The starting design is a 93-residue helical minibinder, set against a DNA-directed DNA polymerase from Betaproteobacteria (possibly just one domain of it).

Target: MTQVVFFTGVVDRLGFVQRLLRKKYREGARVAVYGPAAVLSRLDNQLWTADPLEFLPHIRVRETTAPAPWLCEHTPIWLLDQPRPELGCDTAVNLGWDDVPALLGHTRLAEVIGLGDEERRAGRQRWRAYEAQGCTLQHLPQNA

Starting binder: GKEEVQKKAIEKVEEALELILERLKDDPDADYERAKRLAKGAELQFKKAIKSVDTKEEAIALIKRFIYPLIYEVAPSPELADELADEVDEILS

Computed backbone of the complex, before any changes:
Amino acid sequence: MTQVVFFTGVVDRLGFVQRLLRKKYREGARVAVYGPAAVLSRLDNQLWTADPLEFLPHIRVRETTAPAPWLCEHTPIWLLDQPRPELGCDTAVNLGWDDVPALLGHTRLAEVIGLGDEERRAGRQRWRAYEAQGCTLQHLPQNA
Amino acid sequence: GKEEVQKKAIEKVEEALELILERLKDDPDADYERAKRLAKGAELQFKKAIKSVDTKEEAIALIKRFIYPLIYEVAPSPELADELADEVDEILS
């Protein structure tokens, strides 16, 4: 059953996710990041343009075809707009995607909820869906 | 030993990055300045990460972890990305 953590009240969602991804990367996790295309594109740009000392190897999948096998085996962080179970990501990070069945295809799920009313409303709906599925739920409000 | 594995891995990463950048240098569809900046980032982080690696097999996997996403990001076409990946595989063999 998926273990879900909600990080709420996050003022700078993209900065928070970058820090979270670095932690997961150092732990050896394979991570799928979901969200609206515009949000994923901004995160992708931040990850590539960050200080070279903060570089994180990752791929933003923009194509409809499956990623090449040589990428799938070795890349630890994936920015995705559809489920790709072949990537073997044990952890998901959600920046606002609503496909609950796809999100629950992962062992661990981090929900990153900002301050916007729609983000919080959608997050509460997903929380109720996870609760109905019997997921382990943890809520970590962020001090900002 | 461990230090020799790490030294050889760094040399292979440097060789791979040089190959990638040389192929993009005169390609009119490539953003060469961006490729140089991203390659430097990958190199610096690889040199940090390799310090925890003590086998050749782990070193090769780590090289691929850092180099393959870079190829995908900077190559102007899937065909060139595949060519570069094959050439890097030759360096690693």

The binder's second helix lies against target Trp48, Leu53 and Phe55. Its third helix covers a largely hydrophobic surface running from target Trp48 through Pro57 and Ile59 to Trp70 and His74, and its fourth also meets Trp70. All structures and binding effects here come from a prediction model, with nothing tested in a laboratory. Each step modifies the incumbent, the best binder so far.

## Step 1: Positions 70 and 71

We change leucine 70 to glutamine and isoleucine 71 to leucine. The originals graze target Trp48 and Trp70, respectively. Here's what that does to this binder: it sharply lowers predicted affinity. No reliable pose emerges, perhaps because polar glutamine disrupts hydrophobic packing.

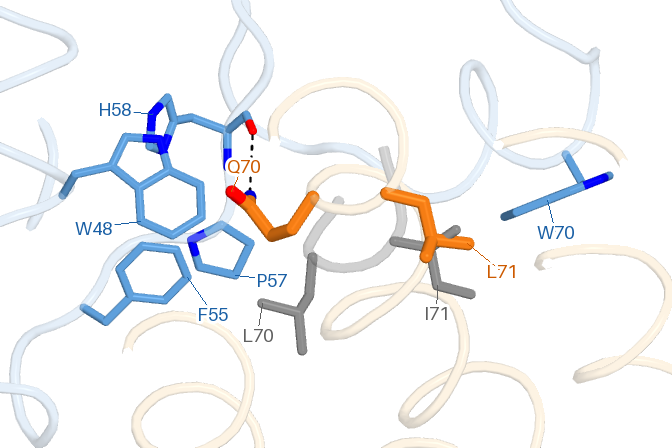
Leucine 70 to glutamine and isoleucine 71 to leucine, with old side chains gray, new ones orange, and target residues including Trp48 and Trp70 blue. In every panel, a dashed line is a polar contact in that particular model; some don't hold up in repeat predictions, and the text doesn't count them.

## Step 2: Positions 61 and 72

Next come alanine 61 to phenylalanine and tyrosine 72 to leucine. The alanine brushes target His74, while the tyrosine rests on target Ile59 and Leu71. My read on the prediction: probably no real difference, so the incumbent stays. The phenylalanine reaches target Glu73 and His74, while the leucine loses target Leu71. The effects may cancel.

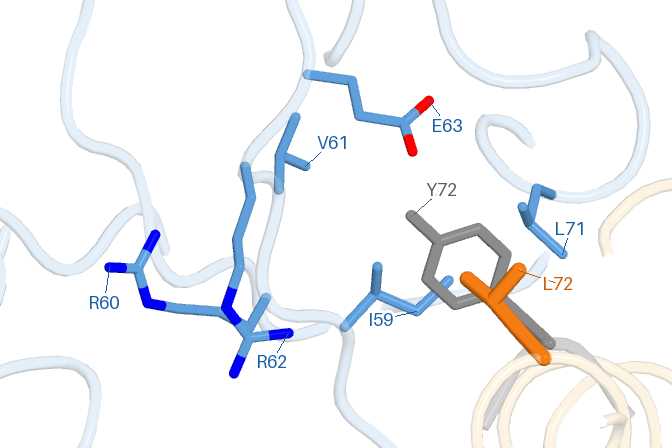
Tyrosine 72 to leucine, beside target Ile59 and Leu71.

## Step 3: Positions 68 and 73

We change tyrosine 68 to arginine and glutamate 73 to aspartate. The tyrosine lies against target Trp70 and His74, and the glutamate hydrogen-bonds to target Trp48. The computed verdict is strongly detrimental. The binder cannot be placed reliably, possibly reflecting lost aromatic packing or aspartate's shorter reach.

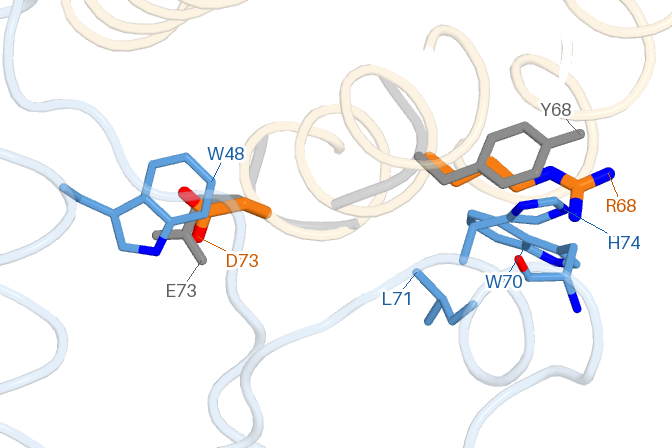
Tyrosine 68 to arginine and glutamate 73 to aspartate, with target Trp48, Trp70 and His74.

## Step 4: Positions 65 and 68

This step pairs arginine 65 to methionine with tyrosine 68 to valine. The arginine contacts target Tyr25, Pro57 and Pro76, and the tyrosine Trp70 and His74. The modelled interface is plausibly less stable. Its pose is uncertain, but smaller side chains may cover these rings poorly.

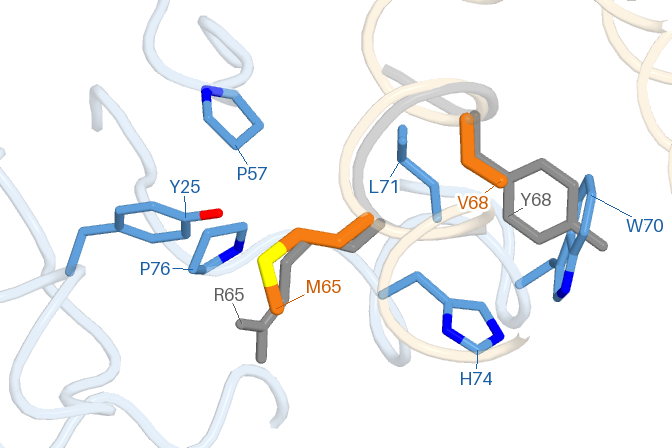
Arginine 65 to methionine and tyrosine 68 to valine, with target Tyr25, Pro57 and Trp70.

## Step 5: Positions 41 and 48

We change glycine 41 to lysine and lysine 48 to glutamate. The glycine skims target Pro52 and Phe55; position 48 has no consistent partner. The prediction is a large improvement, making this the incumbent. Binder Lys41 lies along target Pro52, Glu54 and Phe55 and hydrogen-bonds to the backbone of Trp48 and Glu54. A long chain delivering an amine to loop carbonyls is the likely explanation, though neither replacement is tested alone.

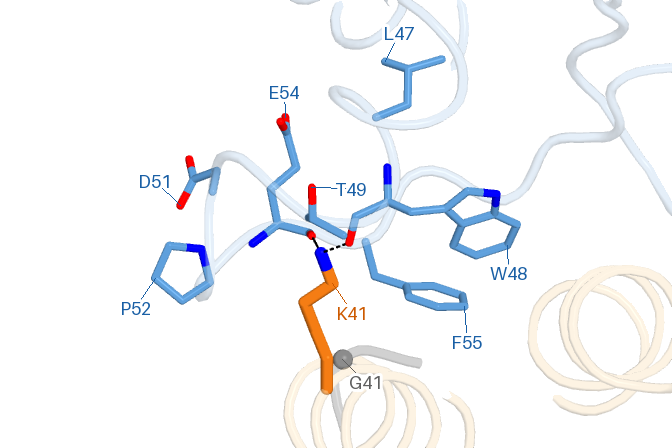
Glycine 41 to lysine, with target Trp48, Pro52, Glu54 and Phe55.

## Step 6: Positions 41 and 82

Now we try lysine 41 to phenylalanine and aspartate 82 to alanine. The originals hydrogen-bond to the target's backbone and Trp70, respectively. In the model, this variant behaves as a compromised binder. The phenylalanine meets target Trp48, Thr49 and Pro52, but both positions lose their hydrogen bonds, which probably outweighs that packing.

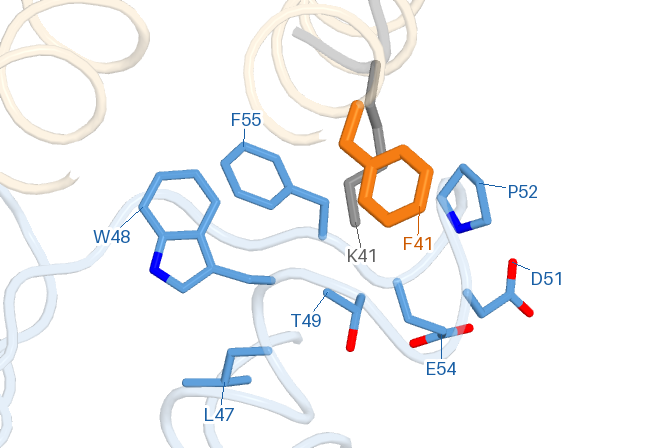
Lysine 41 to phenylalanine, with target Trp48, Thr49 and Pro52.

## Step 7: Positions 41 and 70

Lysine 41 to phenylalanine returns, alongside leucine 70 to tryptophan. The lysine holds the target loop, and the leucine grazes target Trp48. Together, the replacements greatly lower predicted affinity. There is no dependable pose, though crowding by tryptophan could compound the lost hydrogen bonds.

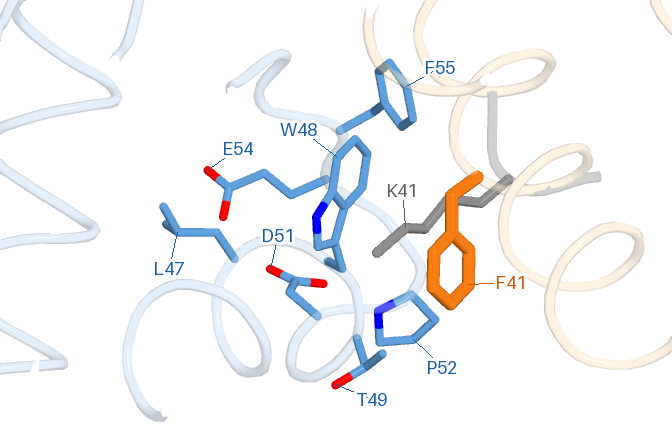
Lysine 41 to phenylalanine, near target Trp48, Glu54 and Phe55.

## Step 8: Positions 65 and 73

We change arginine 65 to tyrosine and glutamate 73 to lysine. The arginine sits on target Tyr25, Pro57 and Pro76, and the glutamate on Trp48. My read on the model: probably a large loss in affinity. Without a trustworthy pose, contacts cannot explain it.

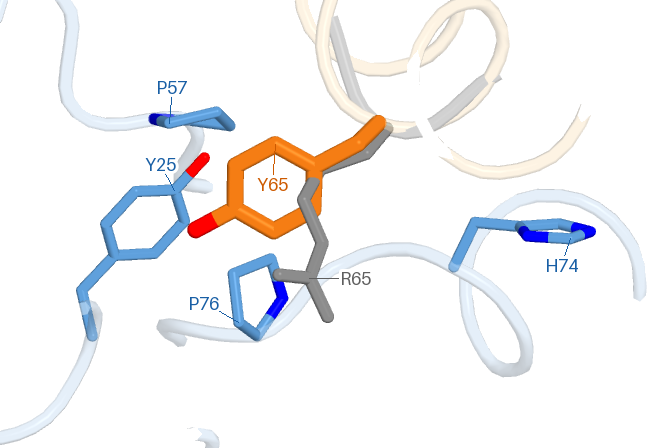
Arginine 65 to tyrosine, with target Tyr25, Pro57 and Pro76.

## Step 9: Positions 65 and 72

Next are arginine 65 to asparagine and tyrosine 72 to phenylalanine, whose originals cover the target's Tyr25 and Ile59 patches, respectively. The computed verdict is severely detrimental. Phenylalanine keeps target Ile59 and Leu71, while asparagine trades arginine's packing for a hydrogen bond to the backbone of target His74. That trade seems the likelier cost.

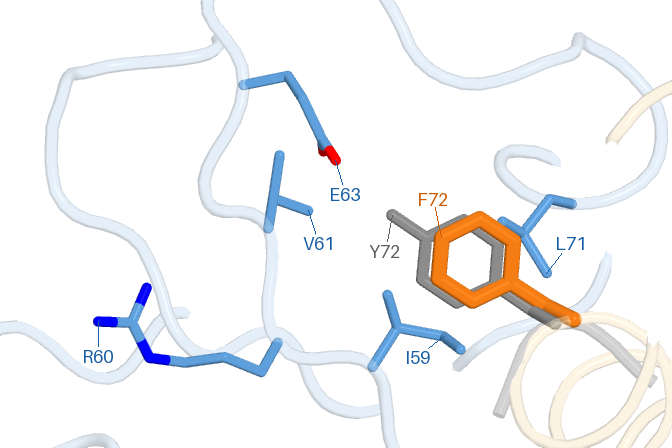
Tyrosine 72 to phenylalanine, with target Ile59, Glu63 and Leu71.

## Step 10: Positions 66 and 69

We change phenylalanine 66 to isoleucine and proline 69 to serine. The phenylalanine touches target Phe55, and the proline Pro57, Ile59 and Thr75. The predicted interface is plausibly far less stable. No clear pose forms, perhaps because its hydrophobic center is depleted.

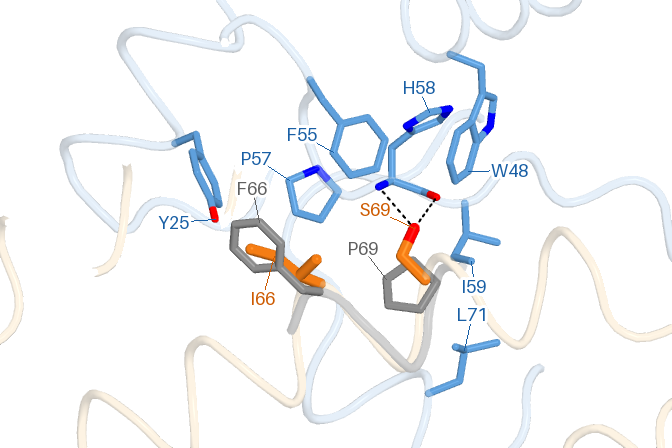
Phenylalanine 66 to isoleucine and proline 69 to serine, with target Phe55, Pro57 and Ile59.

## Step 11: Positions 42 and 64

The replacements are alanine 42 to leucine and lysine 64 to serine. The originals contact target Phe55 and His74, respectively. The prediction is a large regression from the incumbent. Serine still meets His74, but leucine finds no steady partner, and binder Lys41 shifts away from target Glu54 and Phe55. Leucine may be too bulky here.

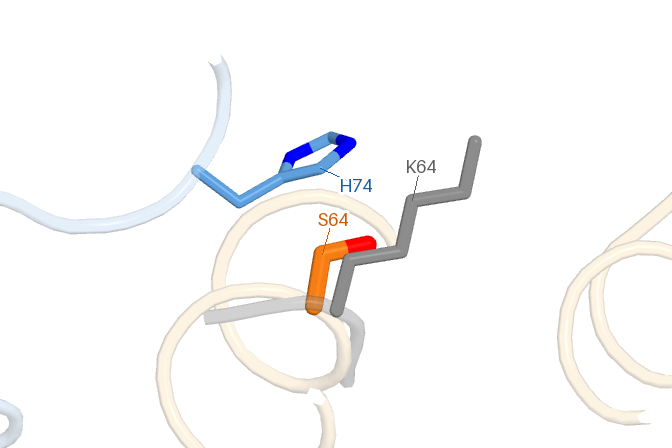
Lysine 64 to serine, beside target His74.

## Step 12: Positions 45 and 71

We change glutamine 45 to alanine and isoleucine 71 to leucine. The glutamine lies across target Leu53, Glu54 and Phe55, hydrogen-bonding to Leu53's backbone; the isoleucine brushes target Trp70. The modelled variant behaves as a much improved binder and becomes the incumbent. Alanine settles against target Pro52 and Phe55, while leucine still only brushes Trp70. A small side chain may let the loop fit more closely. Leucine's success in this pairing also casts suspicion on the glutamine in step 1.

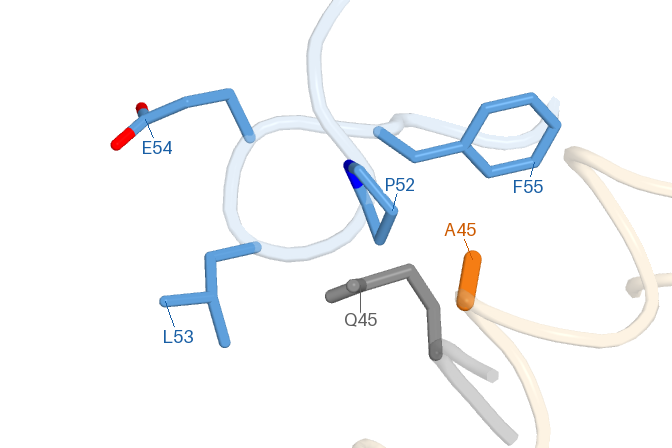
Glutamine 45 to alanine, with target Pro52, Leu53 and Phe55.

## Step 13: Positions 45 and 68

Now come alanine 45 to methionine and tyrosine 68 to valine. The alanine touches target Pro52 and Phe55, and the tyrosine Trp70 and His74. Here's what the pair does: it lowers predicted affinity steeply. Methionine exchanges target Pro52 for Leu53, while valine keeps both partners and adds target Leu71. Renewed bulk beside the loop or the missing aromatic ring could be responsible.

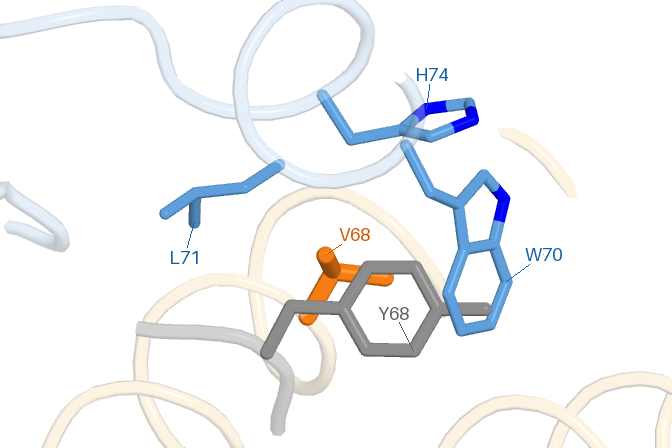
Tyrosine 68 to valine, with target Trp70, Leu71 and His74.

## Step 14: Positions 48 and 72

We change glutamate 48 to lysine and tyrosine 72 to glutamine. In this incumbent, the glutamate touches target Leu53, and the tyrosine covers target Ile59 and Leu71 while hydrogen-bonding to Glu63. My read: probably a loss in predicted affinity. Lysine lets go of Leu53, and glutamine keeps the packing partners without the hydrogen bond. Either loss might matter.

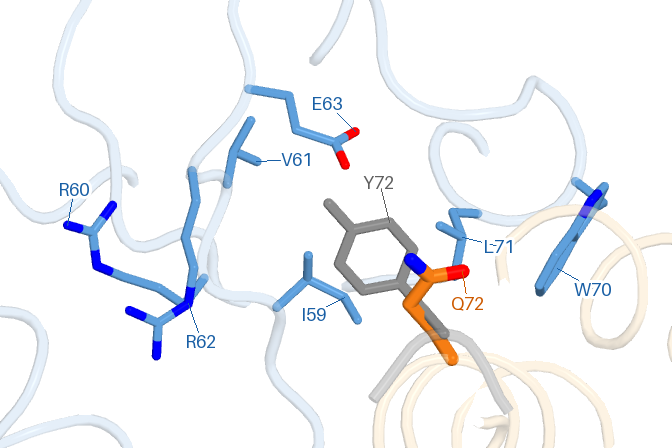
Tyrosine 72 to glutamine, with target Ile59, Glu63 and Leu71.

## Step 15: Positions 42 and 73

This step pairs alanine 42 to valine with glutamate 73 to leucine. The alanine now only skims target Phe55, and the glutamate rests on target Trp48, near Asp44. The computed verdict is beneficial, giving a new incumbent. Both new side chains lie against Trp48. Better hydrophobic cover and relief from repulsion by Asp44 may each contribute.

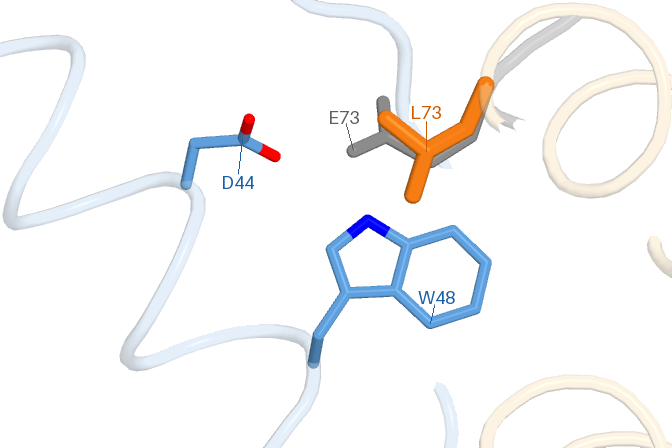
Glutamate 73 to leucine, with target Asp44 and Trp48.

## Step 16: Positions 72 and 73

We change tyrosine 72 to leucine and leucine 73 to methionine. The first covers target Ile59 and Leu71, the second Trp48. The modelled interface is plausibly less stable. Both positions keep their partners, so the cause is unclear, although binder Arg65 loses a hydrogen bond to target Tyr25.

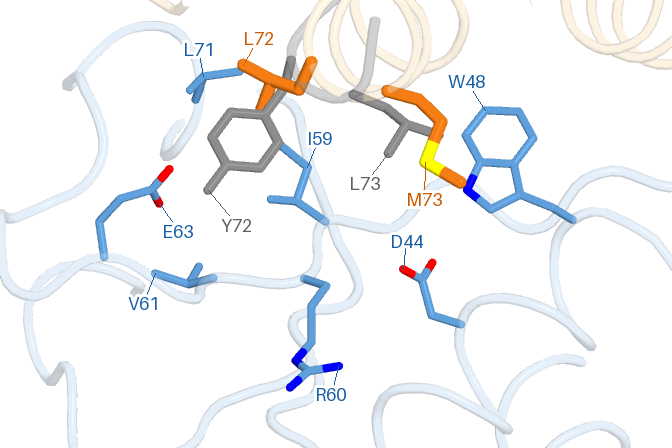
Tyrosine 72 to leucine and leucine 73 to methionine, with target Trp48, Ile59 and Leu71.

## What this target wants

The best design comes from step 15 and is predicted to bind far better than the start. It carries Lys41, Val42, Ala45, Glu48, Leu71 and Leu73.

Final binder: GKEEVQKKAIEKVEEALELILERLKDDPDADYERAKRLAKKVELAFKEAIKSVDTKEEAIALIKRFIYPLLYLVAPSPELADELADEVDEILS

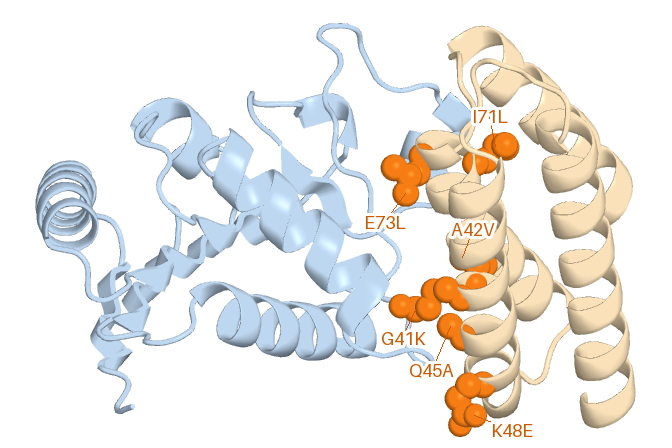
The whole complex, with the target pale blue, the binder pale orange, and side chains that differ from the start as orange spheres.

Because replacements come in pairs, individual preferences remain inferences. Along the target loop from Asp51 to Phe55, the predictions favor a long hydrogen-bond donor, lysine, at binder position 41 and a small alanine at 45. Around target Trp48, they favor moderately sized hydrophobic side chains: binder Val42, Leu70 and Leu73.

Across the remaining surface, they favor keeping binder Arg65 on target Tyr25, binder Phe66 and Pro69 over target Phe55, Pro57 and Ile59, and binder Tyr72 on target Ile59 and Leu71. Binder Tyr68 and Asp82 offer target Trp70 an aromatic neighbor and a hydrogen bond.

The predictions argue against phenylalanine at binder position 41, too much bulk at 42, 45 or 70, charge at 73, polar residues at 69 or 70, and giving up Arg65 or Tyr68.